The chemical problem at this site is how to cover a surface that is nonpolar in the middle and charged at the edges. The target is a Roadblock/LAMTOR2 domain-containing protein from Methylovulum psychrotolerans. Its helical face mixes small alanines (Ala45, Ala48, Ala49, Ala52) with the bulkier Phe42, Met46 and Phe53, and carries the charged Asp41 and Lys56. Neighbouring loops add Asp25, Leu27 and Asp39.

Target sequence: MENSVDTLPPTLDDGIKCSAITSTDGLVLAHTVSGATLDEDFLGAMGAALFAFGSKSIANLVGGKMKDIVVEGEQGFVKVTILNDKLLMVTVAEPLKLEN

Starting binder: MTELEREMLAVAEELEPLLEEVAEVAERYGVEPGTESGRKLDRARGSALGGLGLYIVALEDIENPEAKRKHKRVMKMLVERVRELLREVREANS

The predicted pose of the binder on its target:
């Protein structure tokens, strides 16, 4: 039961599997990776790559700075949000219902 | 080129032929998208391309040596993942 009357649609943050706060070059400062199934350096490196290419894409095609990038796949998504000039939030999330 | 960058280049050079091998395996066994083998080849291709992308990012955008070493480690993990996926597909279709 949703008690919220907020107008926010279901967000890409629903079903967060793990997340990390990283430098823009991928050094992991903090993470919520549980268990041994996901390597935090893997997450950090992928986040930095998405930041680099996303930033270049925005700058070259639109101008200005990237705010975030979302890569949506069949089993979930990866989101990179720029927190400030030095930090990224990298989030891996699954759909509300997973198909196995 | 620094020694670290040379080491990263060596890993990138491992990924390039693996990417070609993914295409060759798909053709050799007539692997169709949506099959189990097809999904493994898609993951292998994505891992190889991802590793090459990490190499480019590390050279162009990463100055911190510690961060470069982490990228190199992840590239090596991707090499291992591609090799394992290719092995699994070959075993399933031979």

The binder, a 94-residue minibinder, meets this face with its second and third helices and the loop between them. Every structure and outcome here is computed rather than measured in an assay. Each design is one mutation made on the running best and compared with it.

## Design 1: D61S

It would seem that D61S leaves predicted affinity for the target lower. The binder's Asp61, on helix 2, forms a salt bridge with the target's Lys56, and with serine there the complex cannot be modelled with confidence. Serine is shorter and neutral, so losing the charge pair is a reasonable explanation. The starting design remains the running best.

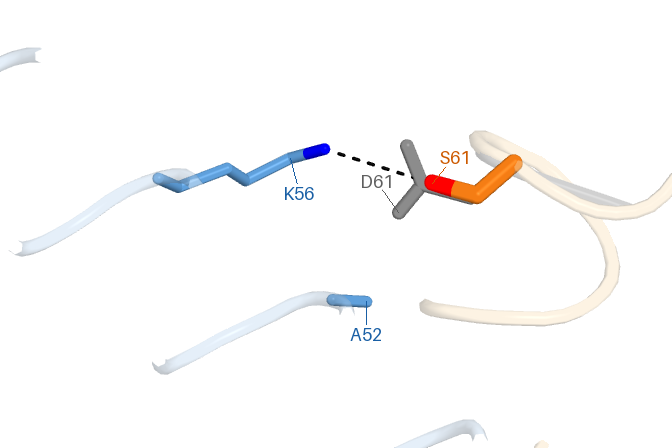
D61S beside the target's Ala52 and Lys56, with the old side chain in gray, the new one in orange and target residues in blue. In every panel, a dashed line is a polar contact in that particular model; a bond that most other predictions lack is treated as absent in the text.

## Design 2: R73K

The R73K variant is predicted to bind the target better. On binder helix 3, Arg73 forms salt bridges with the target's Asp39 and Asp41, and Lys73 makes the same pairings. A compact ammonium group may fit these carboxylates more comfortably than a broad guanidinium, but the contacts themselves do not explain the gain. R73K is carried forward.

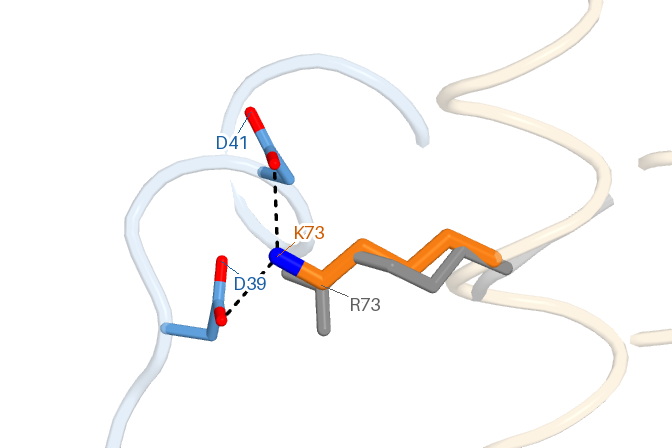
R73K with the target's Asp39 and Asp41.

## Design 3: E60D

E60D is predicted to leave binding about unchanged. The binder's Glu60, on helix 2, forms a salt bridge with the target's Lys56, whereas aspartate, one methylene shorter, only grazes it. I infer that this bridge contributes little, perhaps because the binder's Asp61 already gives the lysine a partner. The running best keeps Glu60.

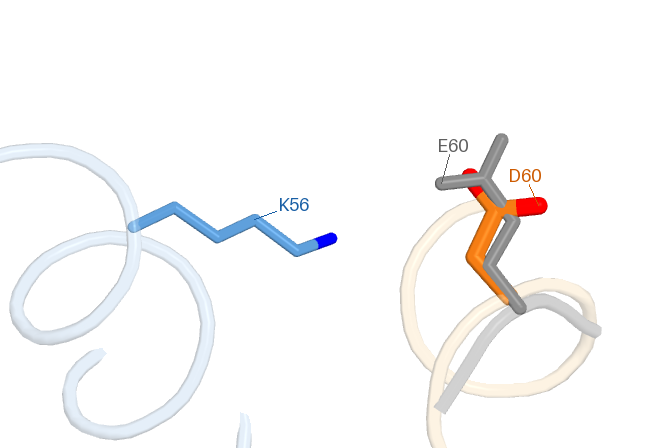
E60D with the target's Lys56.

## Design 4: V57I

Computed affinity following V57I turns out lower. Val57, on binder helix 2, rests against the target's Ala49, Ala52 and Phe53, while isoleucine holds on to Ala52 alone. A larger side chain ends up covering less of the patch, which suggests that the extra carbon spoils a close fit. Valine stays.

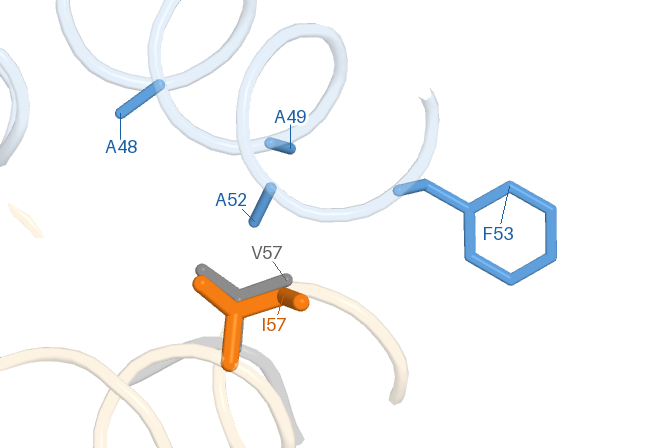
V57I among the target's Ala48, Ala49, Ala52 and Phe53.

## Design 5: V74I

V74I appears to leave predicted affinity much lower. The binder's Val74, on helix 3, nestles among the target's Asp41, Phe42 and Ala45, and the isoleucine variant has no reliable bound arrangement. Both side chains are nonpolar and beta-branched, so size is the likely problem: where helices pack closely, even one added carbon can hold them apart. The mutation is dropped.

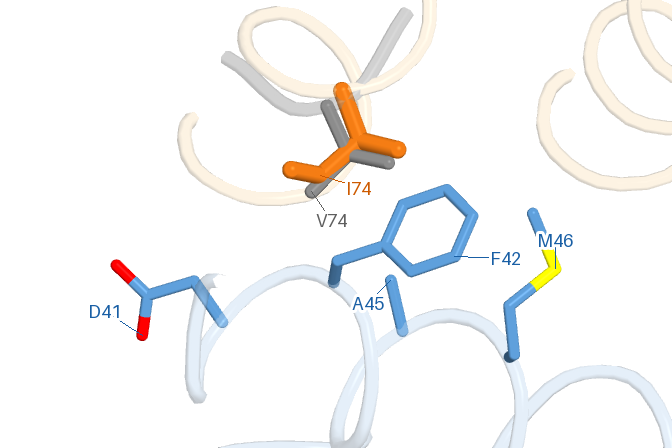
V74I among the target's Asp41, Phe42, Ala45 and Met46.

## Design 6: V57M

The V57M variant is expected to bind the target less well. Of the target residues that the binder's Val57 touches, methionine keeps Phe53 and loses Ala49 and Ala52. Its flexibility does not seem to make up for its length, and as with isoleucine, part of the patch is given up. The running best is unchanged.

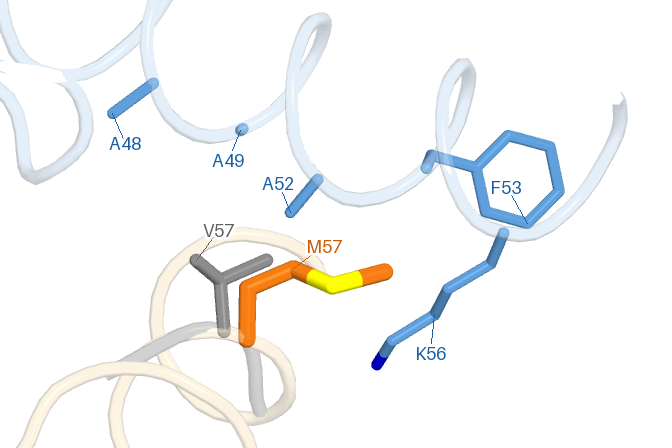
V57M with the target's Ala48, Ala49, Ala52, Phe53 and Lys56.

## Design 7: L78P

In the calculations, L78P is predicted to weaken binding. In the running best, Leu78 on binder helix 3 lies against the target's Phe42; with proline, the binder's placement becomes uncertain. Proline removes leucine's nonpolar reach and also lacks the amide hydrogen a helix needs, so the cause could be lost packing, a distorted helix or both. Leucine is retained.

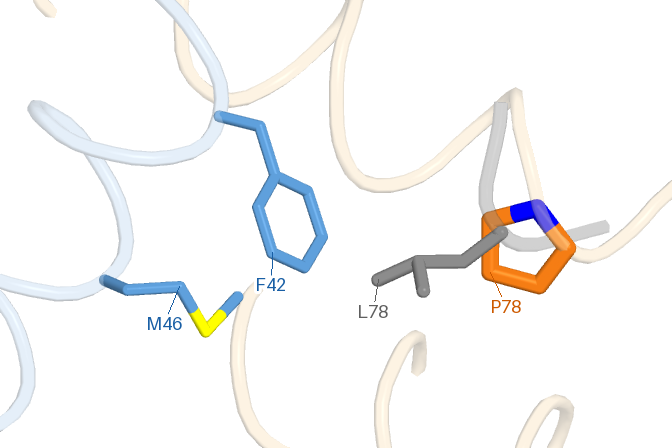
L78P with the target's Phe42 and Met46.

## Design 8: I62G

Predicted affinity following I62G turns out far lower. Ile62 sits in the loop between binder helices 2 and 3 and leans on the target's Asp25. The glycine variant yields no dependable model of the complex. Glycine both removes that side chain and frees the backbone, so isoleucine may be steadying the loop as well as touching the target. It stays in place.

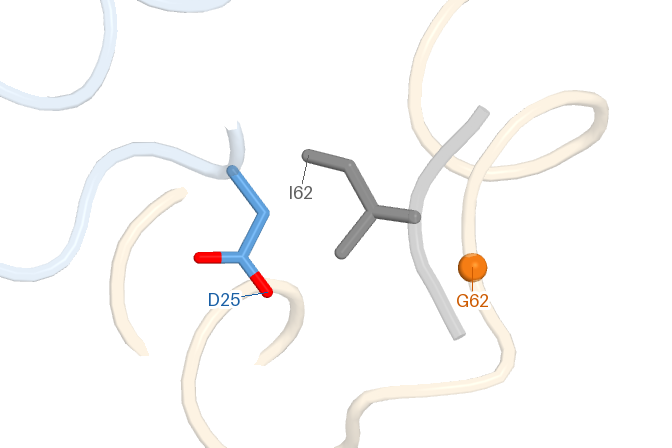
I62G near the target's Asp25, with the variant laid onto the earlier design's pose.

## Design 9: D61V

It would seem that D61V lowers predicted affinity. In the running best, the binder's Asp61 touches the target's Ala52 as well as pairing with Lys56. Valine could in principle suit the alanine, yet the variant cannot be placed on the target with confidence. Polar serine and nonpolar valine both fall short, which points to the charge they both lack. Asp61 is kept.

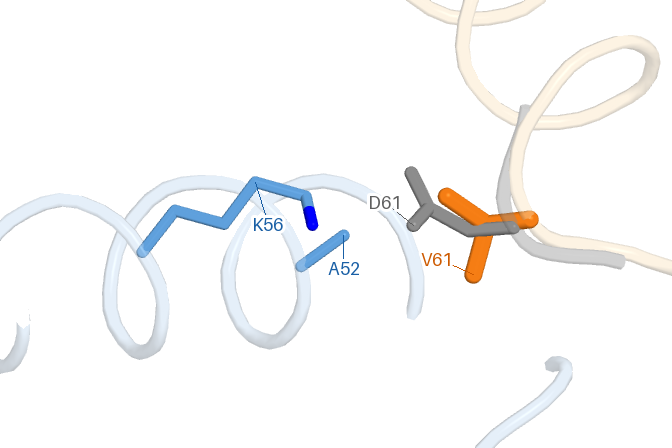
D61V with the target's Ala52 and Lys56.

## Design 10: N64S

The N64S variant binds the target worse, according to the prediction. The binder's Asn64, in the same loop as Ile62, only brushes the target's Asp25 and Leu27, and serine keeps just the light touch on Asp25. Such faint contacts hardly explain the loss. Asparagine often shapes turns through backbone hydrogen bonds, which is one possibility here. The mutation is set aside.

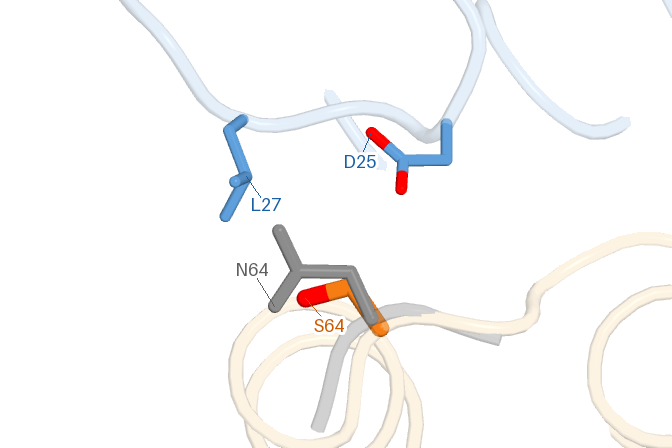
N64S with the target's Asp25 and Leu27.

## Design 11: V57L

V57L is predicted to weaken binding. Leucine on binder helix 2 keeps the target's Ala49 and picks up Ala48, but gives up valine's contacts with Ala52 and Phe53. Isoleucine, methionine and leucine each settle differently, and none reproduces valine's footprint. The simplest reading is that this spot suits a compact side chain, and Val57 remains.

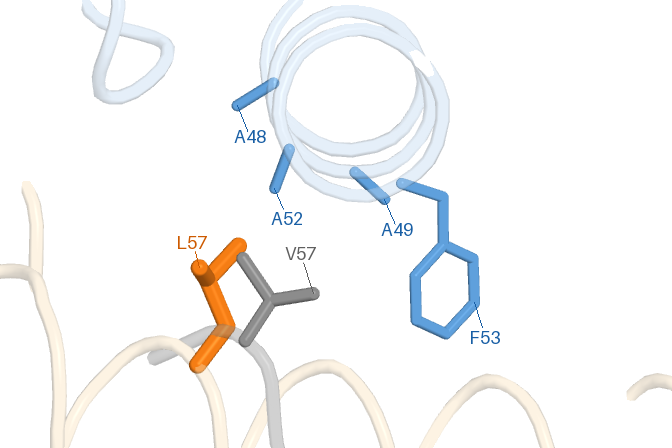
V57L among the target's Ala48, Ala49, Ala52 and Phe53.

## Design 12: A10E

Modelled affinity following A10E turns out about the same. Position 10 lies on binder helix 1, and neither alanine nor glutamate makes a lasting contact with the target. Both residues are comfortable in helices, and the added charge is presumably too remote to matter. The running best keeps Ala10.

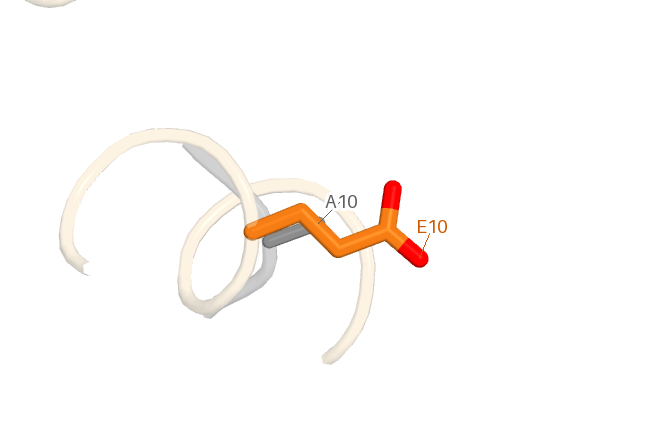
A10E, with no target residue close enough to be drawn.

## Design 13: A12K

A12K appears to leave predicted affinity higher. This position is also on binder helix 1, and neither the old nor the new side chain engages the target steadily, so contacts offer no explanation. Lysine might stabilize the glutamate-rich helix or improve the overall charge balance, but that is conjecture. A12K joins R73K in the running best.

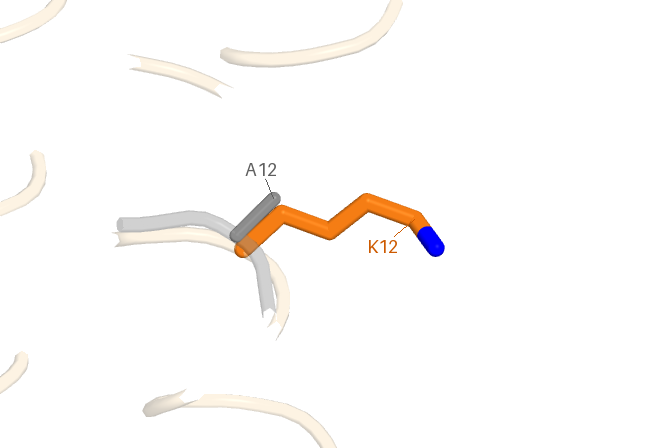
A12K, with no target residue near enough to be drawn.

## Design 14: G50A

The G50A variant is predicted to bind the target far worse. Gly50, on binder helix 2, has no persistent target contact, whereas alanine presses against the target's Met46. Alanine normally stabilizes a helix relative to glycine, so I suspect that the new contact is crowding, with the methyl group taking space the methionine needs. Glycine stays.

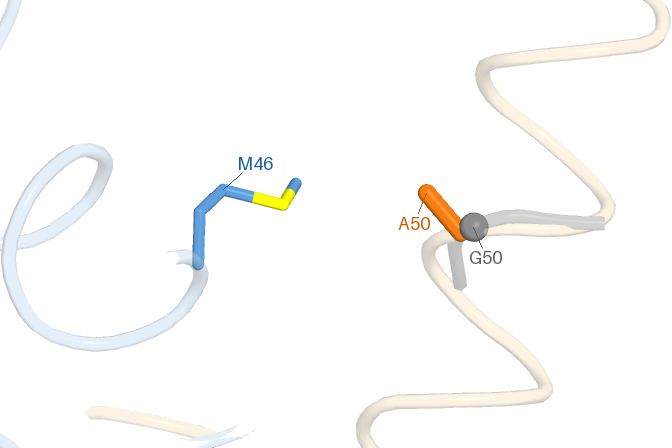
G50A with the target's Met46.

## Design 15: H71F

In the calculations, H71F is predicted to strengthen binding. His71, on binder helix 3, lies against the target's Ala45, and phenylalanine keeps that contact while extending to Ala48. A nonpolar ring plausibly suits these methyl groups better than a polar imidazole, which is costly to strip of water. The gain comes even though the binder's Glu60 loses its salt bridge with the target's Lys56, consistent with E60D. H71F is carried forward.

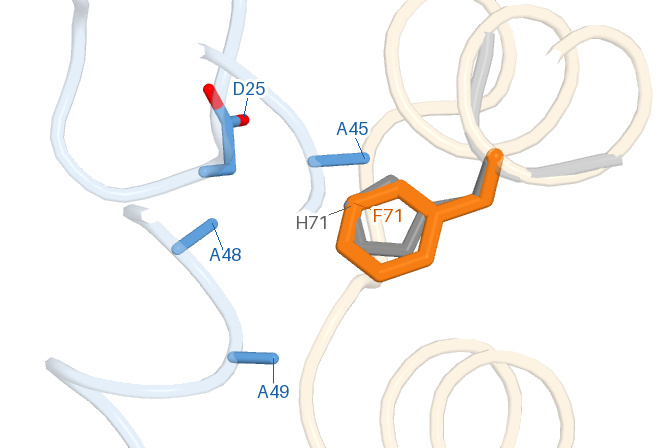
H71F with the target's Asp25, Ala45, Ala48 and Ala49.

## Design 16: D61F

Computed affinity following D61F turns out much lower. Phenylalanine on binder helix 2 still touches the target's Ala52 and Lys56, but packing replaces aspartate's salt bridge. Like serine and valine, it has no negative charge to offer. The loss may be so large because, with Glu60 already disengaged, the lysine is left without an acidic partner. Asp61 is retained.

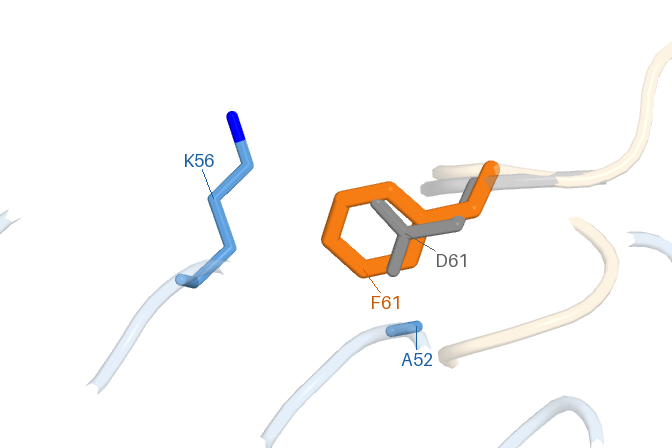
D61F with the target's Ala52 and Lys56.

## What this target wants

The best design overall is A12K+H71F+R73K. It is predicted to bind far better than the starting design, and its interface is modelled with confidence.

Final binder: MTELEREMLAVKEELEPLLEEVAEVAERYGVEPGTESGRKLDRARGSALGGLGLYIVALEDIENPEAKRKFKKVMKMLVERVRELLREVREANS

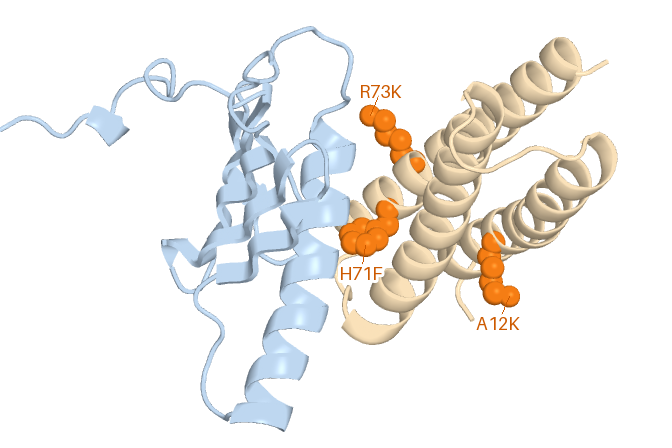
The whole final complex, with the target in pale blue, the binder in pale orange and the side chains that differ from the start as orange spheres.

In the middle of the site, the predictions favor nonpolar side chains of closely matched size. The binder's Val74 sits against the target's Asp41, Phe42 and Ala45, and Phe71 covers Ala45 and Ala48. Valine is preferred at binder position 57, although in the final model it rests on Ala49 alone, and glycine at position 50 probably leaves room for the target's Met46. Around these, the binder's Leu54 meets Ala45 and Met46, while Met77, Leu78 and Arg81 gather at the target's Phe42. Of this outer group, only Leu78 was varied.

At the edges, the predictions favor complementary charge: aspartate at binder position 61 for the target's Lys56, and lysine over arginine at position 73 for Asp39 and Asp41. The binder's Lys70, never varied, also pairs with Asp41, whereas the bridge from Glu60 looks dispensable. The binder loop does best keeping Ile62 and Asn64 near the target's Asp25, with Glu66 and Ala67 close by against Leu27. Lysine at binder position 12 is favored for reasons the interface does not reveal.

The changes the predictions disfavor are extra bulk at binder positions 50, 57 and 74, a neutral residue at 61, proline at 78, and trimming the loop side chains at 62 and 64. Added nonpolar surface is predicted to help at position 71, where it can lie over the target's alanines without displacing its own earlier contact.